# Shaping a nanobody against an ABC transporter domain

An aspartate on a loop of the target, an ABC transporter domain-containing protein, meets charged, polar and aromatic side chains of our starting binder, a 123-residue nanobody. Every structure and every effect on binding described here is computed rather than measured.

Target: MLSVRDLHAGYGESSVLQGLNFDLQKGEVVCLLGANGAGKTTTMAVLSGLVDASSGGVNYDGQDLLAMASHQRVEAGLSLSPEGRKVFPNLTVEENLVLGSFNASARAGRAARLEEVYTLFPRLAERRAQSAGLMSGGEQQMLALGRAIMAKPRLLLLDEPSLGLAPMIVQAVFEAIRKIAATEITIFLVEQNTHAALSVASRGYVMSAGRIVHAGSAAELRQSPEVRDAFIGGKSARTIREARHA

Starting binder: EVQLVESGGGLVQPGGSLRLSCAASGFTFSSYDMSWVRQAPGKGLEWIGRIIRNGWANYNPSLKSLVTISRDNSKNTLYLQMNSLRAEDTATYYCARIARGGRPGPFFKYDYWGQGTTVTVSS

In silico complex, binder last:
């Protein structure tokens, strides 16, 4: 589905991605874990065409992704649910969802996909005529997921879907992600919430300082000290205590 | 000065094979991604494929089964192997250097081009 090789990117003279290598197989749920500032959002921005790579390669189902404009990536089934929900607050729930299907390949079957989204997220159906700005943060996150599904994705990119949500809402969002994963949609999600991400992903990568520093199955990553160490920061308090006799 | 010089073109029979070379000089070849591009008589440019610094390559899907791009960074040389050639593969073939950092247009931004080498596929 996706192959990433020696990928570099940044902003101006600031280098953020420093030689990424990873793969996604069709139908997988794969997570990318790491602390803020590791490069997770930049990775999503490069894959979706919002940020140019400075060098490296990405193959998406036999095509050079980096040679495609953002709208061509959407037509090829690459859909991003960005950090921060990014709903259109003055538009209704249904208007937000319909905007997710504006590309030519997604227009066919729009009504059926809208019904699928309302089945996945009954609260959105109940509030379909309500302005998105009047919804809670959790409802806005579900709206953002629904909008991404309306694009008819083959690869769904999720940028920190749990950010800023109460634990019960995180559970609901990740249950919805699990239902989406039961289809043939490939999911790549970036998260700091390792427990939630590993509850839906079969395997993952750990990112630190613009590089992949560890990879493994979800089971391996749940028990991995590298996962703990990659998040932090002066805060591997157990690591500090354990290293003190050295 | 930056130079890219293609060679290896010529007349070949349908079904035949041909390997093109692009000799690079005047820059650090190993630091740049490179492309092959062709132009058939009376037509626009057609992208063939791109190879990154470490030798990994992406191809135009319509040509993927017919071509292989490789590079030898120790010899500053880019290669295009073409197999099972057809009359429609008659074109001028260019190597091009991909500019580092920048805003690509519909394709990658190319800052230097070779003069091209002509391949004619005819019985």
């Amino acid at each position: 589905m996706l192959s990433v090789r020696d990928l570099h990117a940044g902003y101006g003279e600031s280098s953020v991605l420093q030689g990424l290598n990873f793969d996604l197989q069709k139908g997988e749920v794969v997570c990318l874990l790491g602390a803020n500032g590791a490069g997770k959002t930049t990775t999503m921005a490069v894959l979706s065409g919002l940020v140019d790579a400075s060098s490296g390669g990405v193959n998406y189902d036999g095509q050079d992704l980096l040679a495609m404009a953002s709208h061509q990536r959407v037509e090829a089934g690459l859909s991003l649910s960005p950090e921060g929900r990014k709903v259109f607050p003055n538009l209704t729930v249904e208007e937000n969802l319909v905007l997710g299907s504006f590309n030519a390949s997604a227009r066919a079957g729009r009504a059926a996909r809208l019904e699928e989204v309302y089945t996945l997220f009954p609260r959105l159906a109940e509030r379909r005529a309500q302005s998105a700005g009047l919804m809670s943060g959790g409802e806005q996150q579900m709206l953002a997921l629904g909008r991404a599904i309306m694009a008819k994705p083959r690869l769904l990119l999720l940028d920190e879907p749990s950010l800023g949500l109460a634990p019960m809402i995180v559970q609901a969002v990740f249950e919805a992600i699990r239902k989406i994963a039961a289809t043939e949609i490939t999911i790549f999600l970036v998260e700091q919430n390792t427990h939630a991400a590993l509850s839906v992903a079969s395997r993952g990568y750990v990112m630190s300082a613009g590089r992949i520093v560890h990879a493994g199955s979800a089971a391996e990553l749940r028990q991995s000290p590298e996962v703990r160490d990659a998040f932090i920061g002066g805060k591997s308090a157990r690591t500090i205590r354990e290293a003190r006799h050295a | 000065e930056v130079q890219l010089v293609e060679s290896g073109g010529g007349l070949v029979q349908p079904g035949g094979s041909l390997r093109l070379s692009c000799a690079a000089s005047g820059f650090t070849f190993s630091s740049y991604d490179m492309s092959w591009v062709r132009q058939a008589p009376g037509k626009g440019l057609e992208w063939i494929g791109r190879i990154i610094r470490n030798g990994w390559a992406n191809y135009n899907p319509s040509l993927k089964s017919l071509v292989t791009i490789s590079r030898d960074n120790s010899k500053n040389t880019l290669y295009l192997q073409m197999n099972s050639l057809r009359a429609e593969d008659t074109a001028t073939y260019y190597c091009a250097r991909i500019a580092r950092g920048g805003r690509p247009g519909p394709f990658f931004k190319y800052d230097y081009w070779g003069q091209g080498t002509t391949v004619t596929v005819s019985s």

Numbering runs sequentially along each chain, without an antibody scheme. That aspartate is target Asp64: binder Arg50 forms a salt bridge with it, while binder Trp47, Asn58 and Phe108 rest against it. The binder's CDR2 loop also covers target Arg5 and Gly56 through Asn59, and its CDR3 loop reaches target Asp52, Leu66 and Ala67.

Each step makes one mutation in the current lead, the best design so far.

## Step 1: Phe107 to Gly

Following Phe107 to Gly in CDR3, how does the binder compare with the starting design?

Result: It is predicted to bind better, and becomes the current lead. The phenylalanine has no lasting target contact, whereas the glycine makes a backbone-to-backbone hydrogen bond with target Ala67. Shedding the ring may let the main chain approach. Elsewhere, binder Arg53 loses its hydrogen bond to target Ser55.

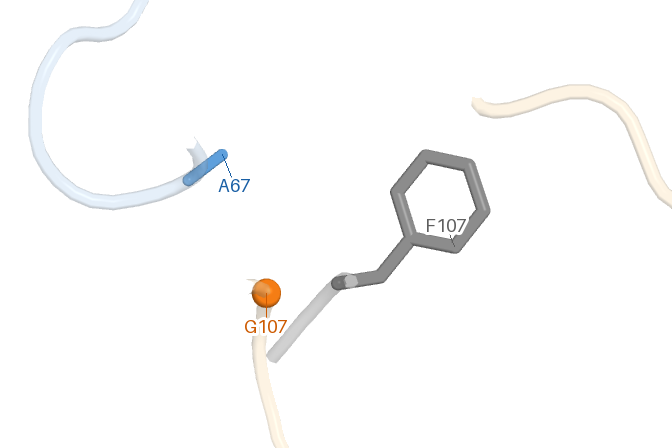
Phe107 to Gly, with the old side chain in gray, the new residue in orange and target Ala67 in blue. The close-ups each come from a single predicted structure, whose polar contacts are dashed; a bond that most other predictions lack is treated as absent in the text.

## Step 2: Asp33 to Tyr

Would Asp33 to Tyr in CDR1 tighten or loosen the grip?

Result: Loosen it greatly, by prediction, so Asp33 stays. The aspartate lies against target Ser55 and hydrogen-bonds to the backbone of target Gly56. With tyrosine, no reliable arrangement of the complex emerges. The loss of a small, charged group may be responsible.

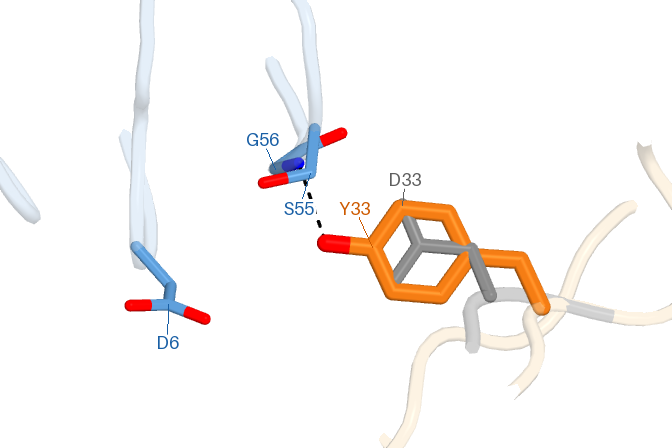
Asp33 to Tyr beside target Asp6, Ser55 and Gly56.

## Step 3: Asn54 to Trp

Would Asn54 to Trp in CDR2 make binding weaker or stronger?

Result: Much weaker, the prediction says, and the mutation is dropped. The asparagine only grazes target Asp6, yet the variant cannot be placed with confidence. So faint a contact does not explain this, though the bulky indole may lack room.

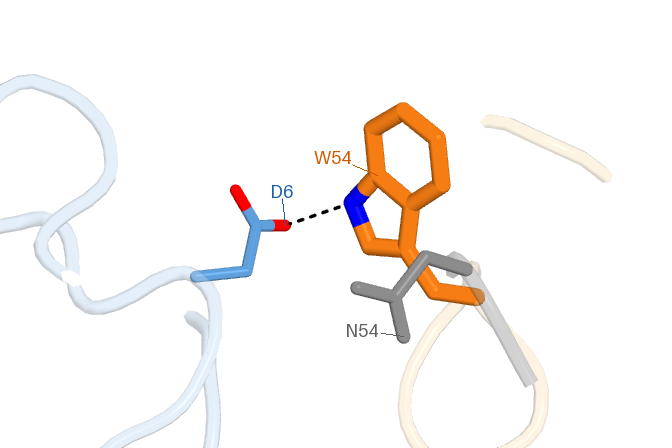
Asn54 to Trp beside target Asp6.

## Step 4: Ile52 to Thr

Does Ile52 to Thr in CDR2 give a better binder than the current lead?

Result: No, it is predicted to be far poorer, and Ile52 remains. Isoleucine sits against target Arg5 and Gly56, while the variant's position is uncertain. Smaller, polar threonine probably covers this surface less well.

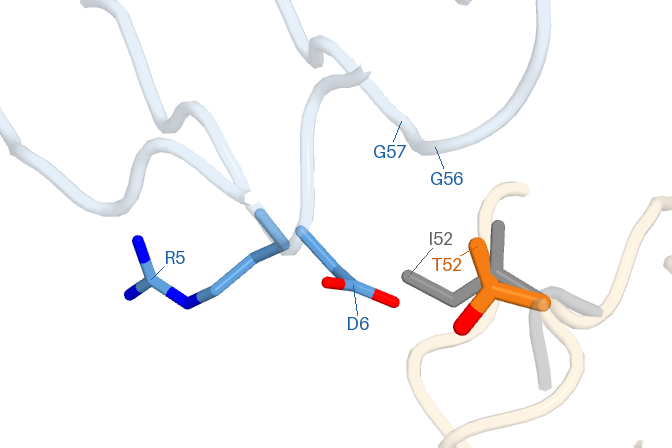
Ile52 to Thr, overlaid on the earlier pose, with target Arg5, Asp6, Gly56 and Gly57.

## Step 5: Asp33 to Leu

Does Asp33 to Leu favor or disfavor binding?

Result: It strongly disfavors predicted binding, leaving the lead unchanged. Leucine is closer to aspartate in size, but its side chain cannot hydrogen-bond to target Gly56, and again no dependable complex appears. This suggests that tyrosine's bulk is not the whole problem.

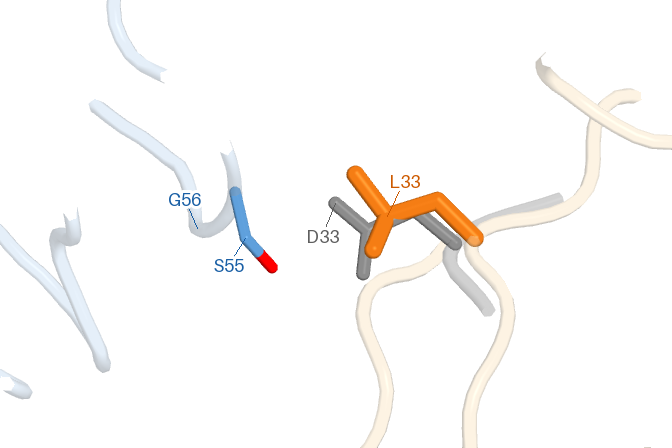
Asp33 to Leu beside target Ser55 and Gly56.

## Step 6: Arg103 to Phe

After Arg103 to Phe in CDR3, how does binding compare with the current lead's?

Result: Modelled binding improves, and Phe103 joins Gly107 in the lead. The arginine makes a backbone hydrogen bond to target Asp52; the phenylalanine instead settles against target Ala53, Ser55 and Leu66. A flat, nonpolar ring plausibly suits this uncharged patch. Meanwhile, binder Asp33 loses its bond to target Gly56, and binder Phe108 loses contact with target Leu66.

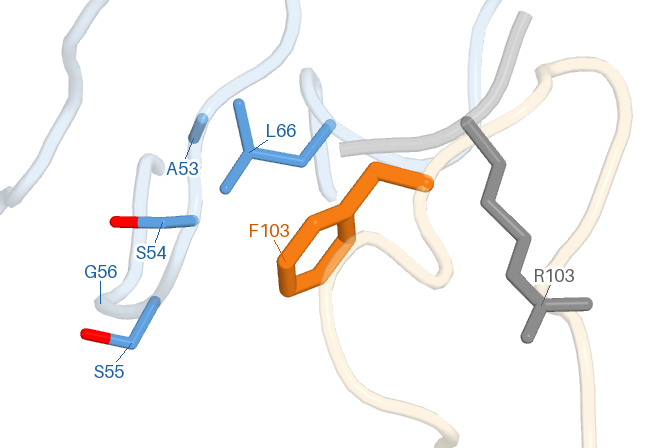
Arg103 to Phe, with the old binder overlaid on the new pose, near target Ala53, Ser55 and Leu66.

## Step 7: Arg50 to His

Would Arg50 to His in CDR2 tighten or loosen the hold on the target?

Result: The computed hold loosens sharply, so Arg50 stays. Arginine both pairs with target Asp64 and hydrogen-bonds to the backbone of target Gly56. The variant has no trustworthy placement, probably because histidine is shorter and mostly neutral.

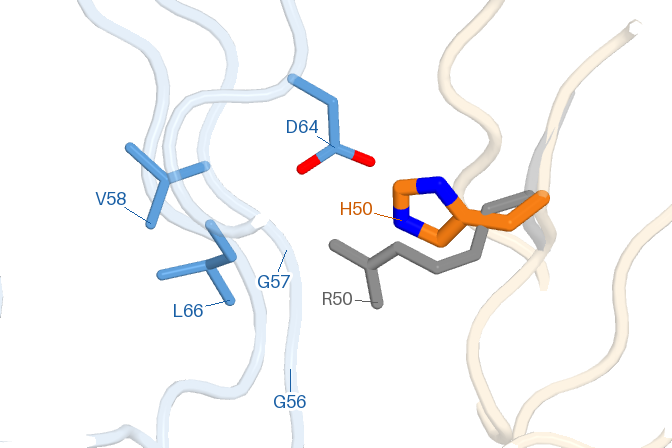
Arg50 to His, overlaid on the earlier pose, near target Gly56 and Asp64.

## Step 8: Ile52 to Leu

Would the Ile52 to Leu variant bind more weakly or more strongly?

Result: Far more weakly, by prediction, and it is set aside. Isoleucine now rests on target Gly56, while leucine leaves the docking unresolved. Threonine keeps the branch near the backbone and leucine keeps the size and oiliness, so the position seems to need these features together.

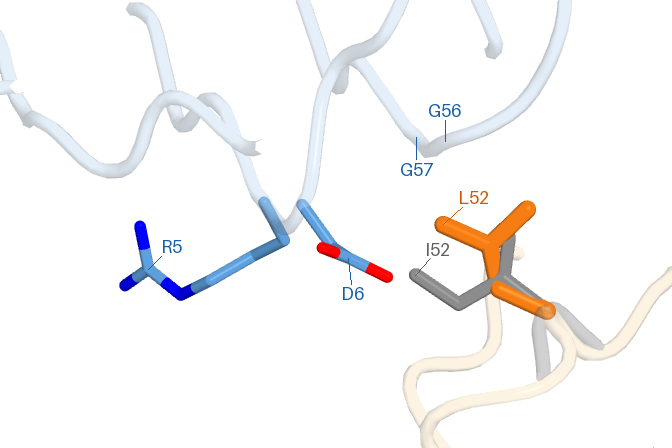
Ile52 to Leu, overlaid on the earlier pose, with target Arg5, Asp6, Gly56 and Gly57.

## Step 9: Phe108 to Tyr

Is the version with Phe108 to Tyr in CDR3 the better binder?

Result: No, it is expected to be much poorer, and Phe108 remains. Both rings lie against target Asp64 and Ala67, and tyrosine even adds a hydrogen bond to that aspartate. However, binder Asn58 stops packing against target Asn59. The hydroxyl may disturb its neighbors or be costly to remove from water.

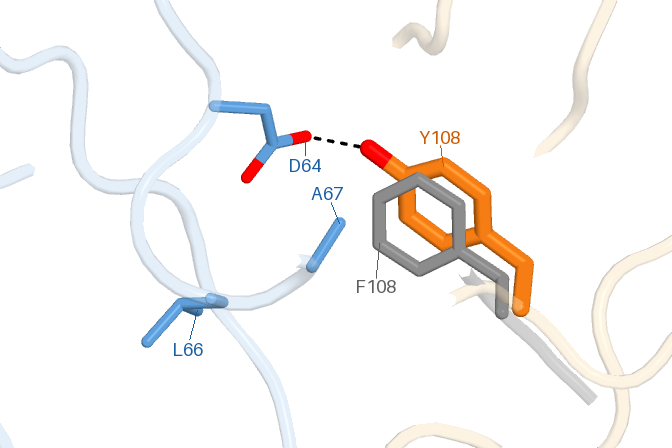
Phe108 to Tyr beside target Asp64, Leu66 and Ala67.

## Step 10: Asp33 to Asn

Does Asp33 to Asn work for or against binding?

Result: Heavily against, as modelled, and the lead stands. The aspartate now only brushes target Gly56, yet its neutral look-alike yields no convincing complex. Direct contacts do not explain this. Tyrosine, leucine and asparagine all remove a negative charge, which might help organize the binder's own loops.

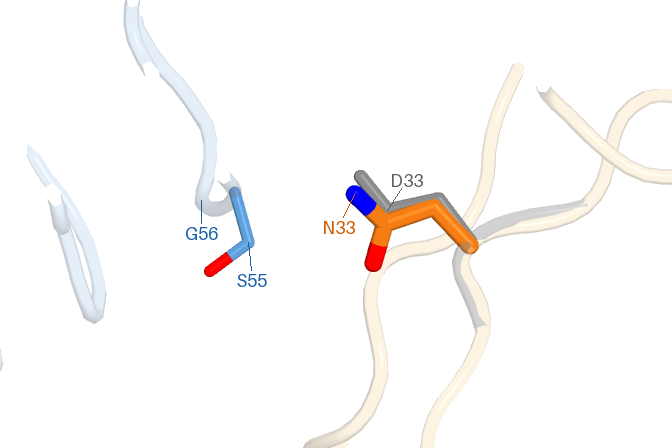
Asp33 to Asn, overlaid on the earlier pose, with target Ser55 and Gly56.

## Step 11: Phe108 to Gly

Following Phe108 to Gly, how does the binder compare with the current lead?

Result: It is predicted to bind far worse and is discarded. The ring that meets target Asp64 and Ala67 is gone, and the binder's placement becomes doubtful. Together with the tyrosine result, this suggests a need for nonpolar bulk.

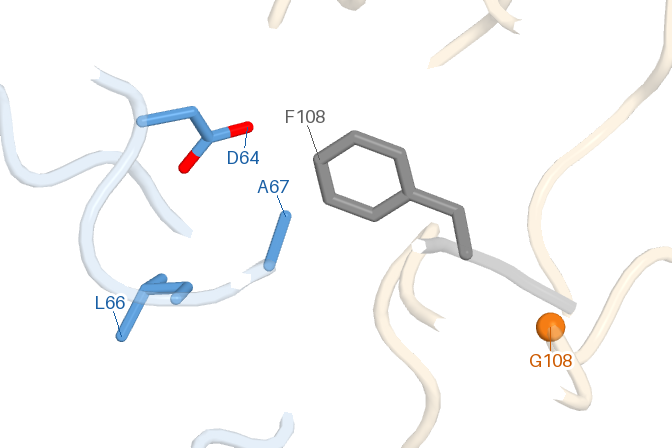
Phe108 to Gly beside target Asp64, Leu66 and Ala67.

## Step 12: Gly105 to Leu

Would Gly105 to Leu in CDR3 tighten or loosen the grip?

Result: The predicted grip is much looser, so Gly105 stays. Glycine skims target Ala67, Met68 and Ala69, whereas leucine presses against them. The added contact does not explain the loss; perhaps the loop needs a backbone shape that glycine adopts more easily.

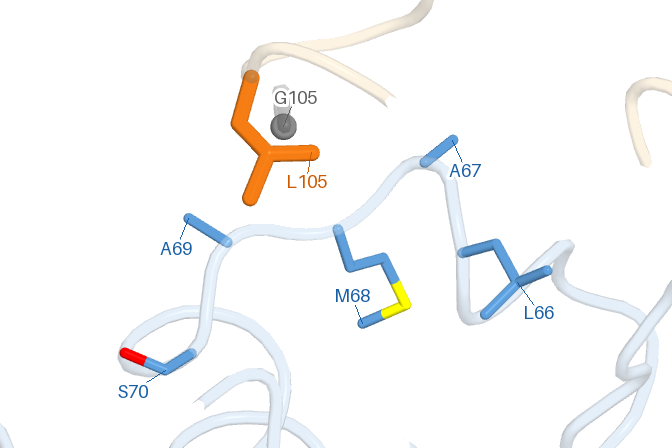
Gly105 to Leu beside target Ala67, Met68 and Ala69.

## Step 13: Asn58 to Phe

With Asn58 to Phe in CDR2, is binding weaker or stronger?

Result: Computed binding is far weaker, and Asn58 is kept. The asparagine hydrogen-bonds to target Asn59, Asp64 and the backbone of Val58. Phenylalanine touches these residues and target Gly57, but makes none of those bonds, which probably accounts for the drop.

Elsewhere, binder Asp33 regains its contacts with target Ser55 and Gly56, and binder Arg53 leans on target His8. Binder Trp56 and Phe108 lose their packing on target Val58 and Asp64, respectively.

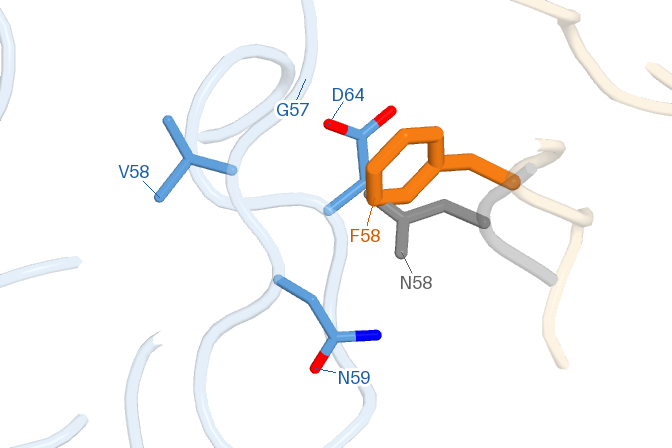
Asn58 to Phe beside target Gly57, Val58, Asn59 and Asp64.

## Step 14: Gly102 to Pro

Does Gly102 to Pro in CDR3 make a better binder than the current lead?

Result: Yes, it is predicted to be better, and it takes the lead. Glycine has no stable target contact, while proline nestles against target Asp52 and may also stiffen the loop in a useful shape. Binder Phe108 recovers its contact with target Leu66, as binder Phe103 gives up packing against target Ala53 and Leu66.

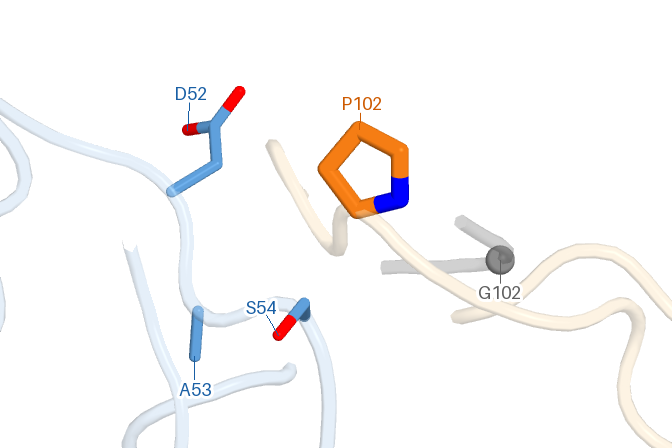
Gly102 to Pro, with the old binder overlaid on the new pose, near target Asp52, Ala53 and Ser54.

## The resulting design

The best design combines Phe107 to Gly, Arg103 to Phe and Gly102 to Pro, all in CDR3. It is predicted to bind far better than the start, with a confidently modelled interface.

Final binder: EVQLVESGGGLVQPGGSLRLSCAASGFTFSSYDMSWVRQAPGKGLEWIGRIIRNGWANYNPSLKSLVTISRDNSKNTLYLQMNSLRAEDTATYYCARIARGPFPGPGFKYDYWGQGTTVTVSS

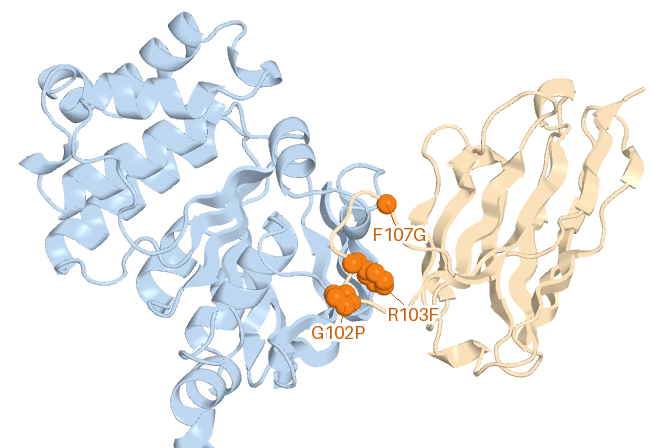
The whole final complex, with the target in pale blue, the binder in pale orange and the changed side chains as orange spheres.

## What does this target want?

In CDR2, the predictions favor precise polar partners: a long, positive Arg50 for target Asp64 and Gly56, and the Asn58 amide for target Val58, Asn59 and Asp64. Binder Ile52 supplies a branched, nonpolar fit over target Arg5, Gly56 and Gly57. Binder Trp56 covers the target's strands and binder Arg53 hydrogen-bonds to target Ser55, though neither is tested by mutation.

In CDR3, they favor Pro102 against target Asp52, and nonpolar rings at Phe103, against target Ser55, and Phe108, against target Asp64, Leu66 and Ala67. The backbones of binder Phe103 and Gly107 pair with those of target Ala53 and Ala67, respectively.

The predictions argue against neutralizing binder Asp33, adding bulk at binder Asn54 or Gly105, and trading the hydrogen bonds of binder Asn58 for a ring. Even similar side chains fare badly in place of binder Arg50, Ile52 and Phe108, and added contact alone is no promise of better predicted binding.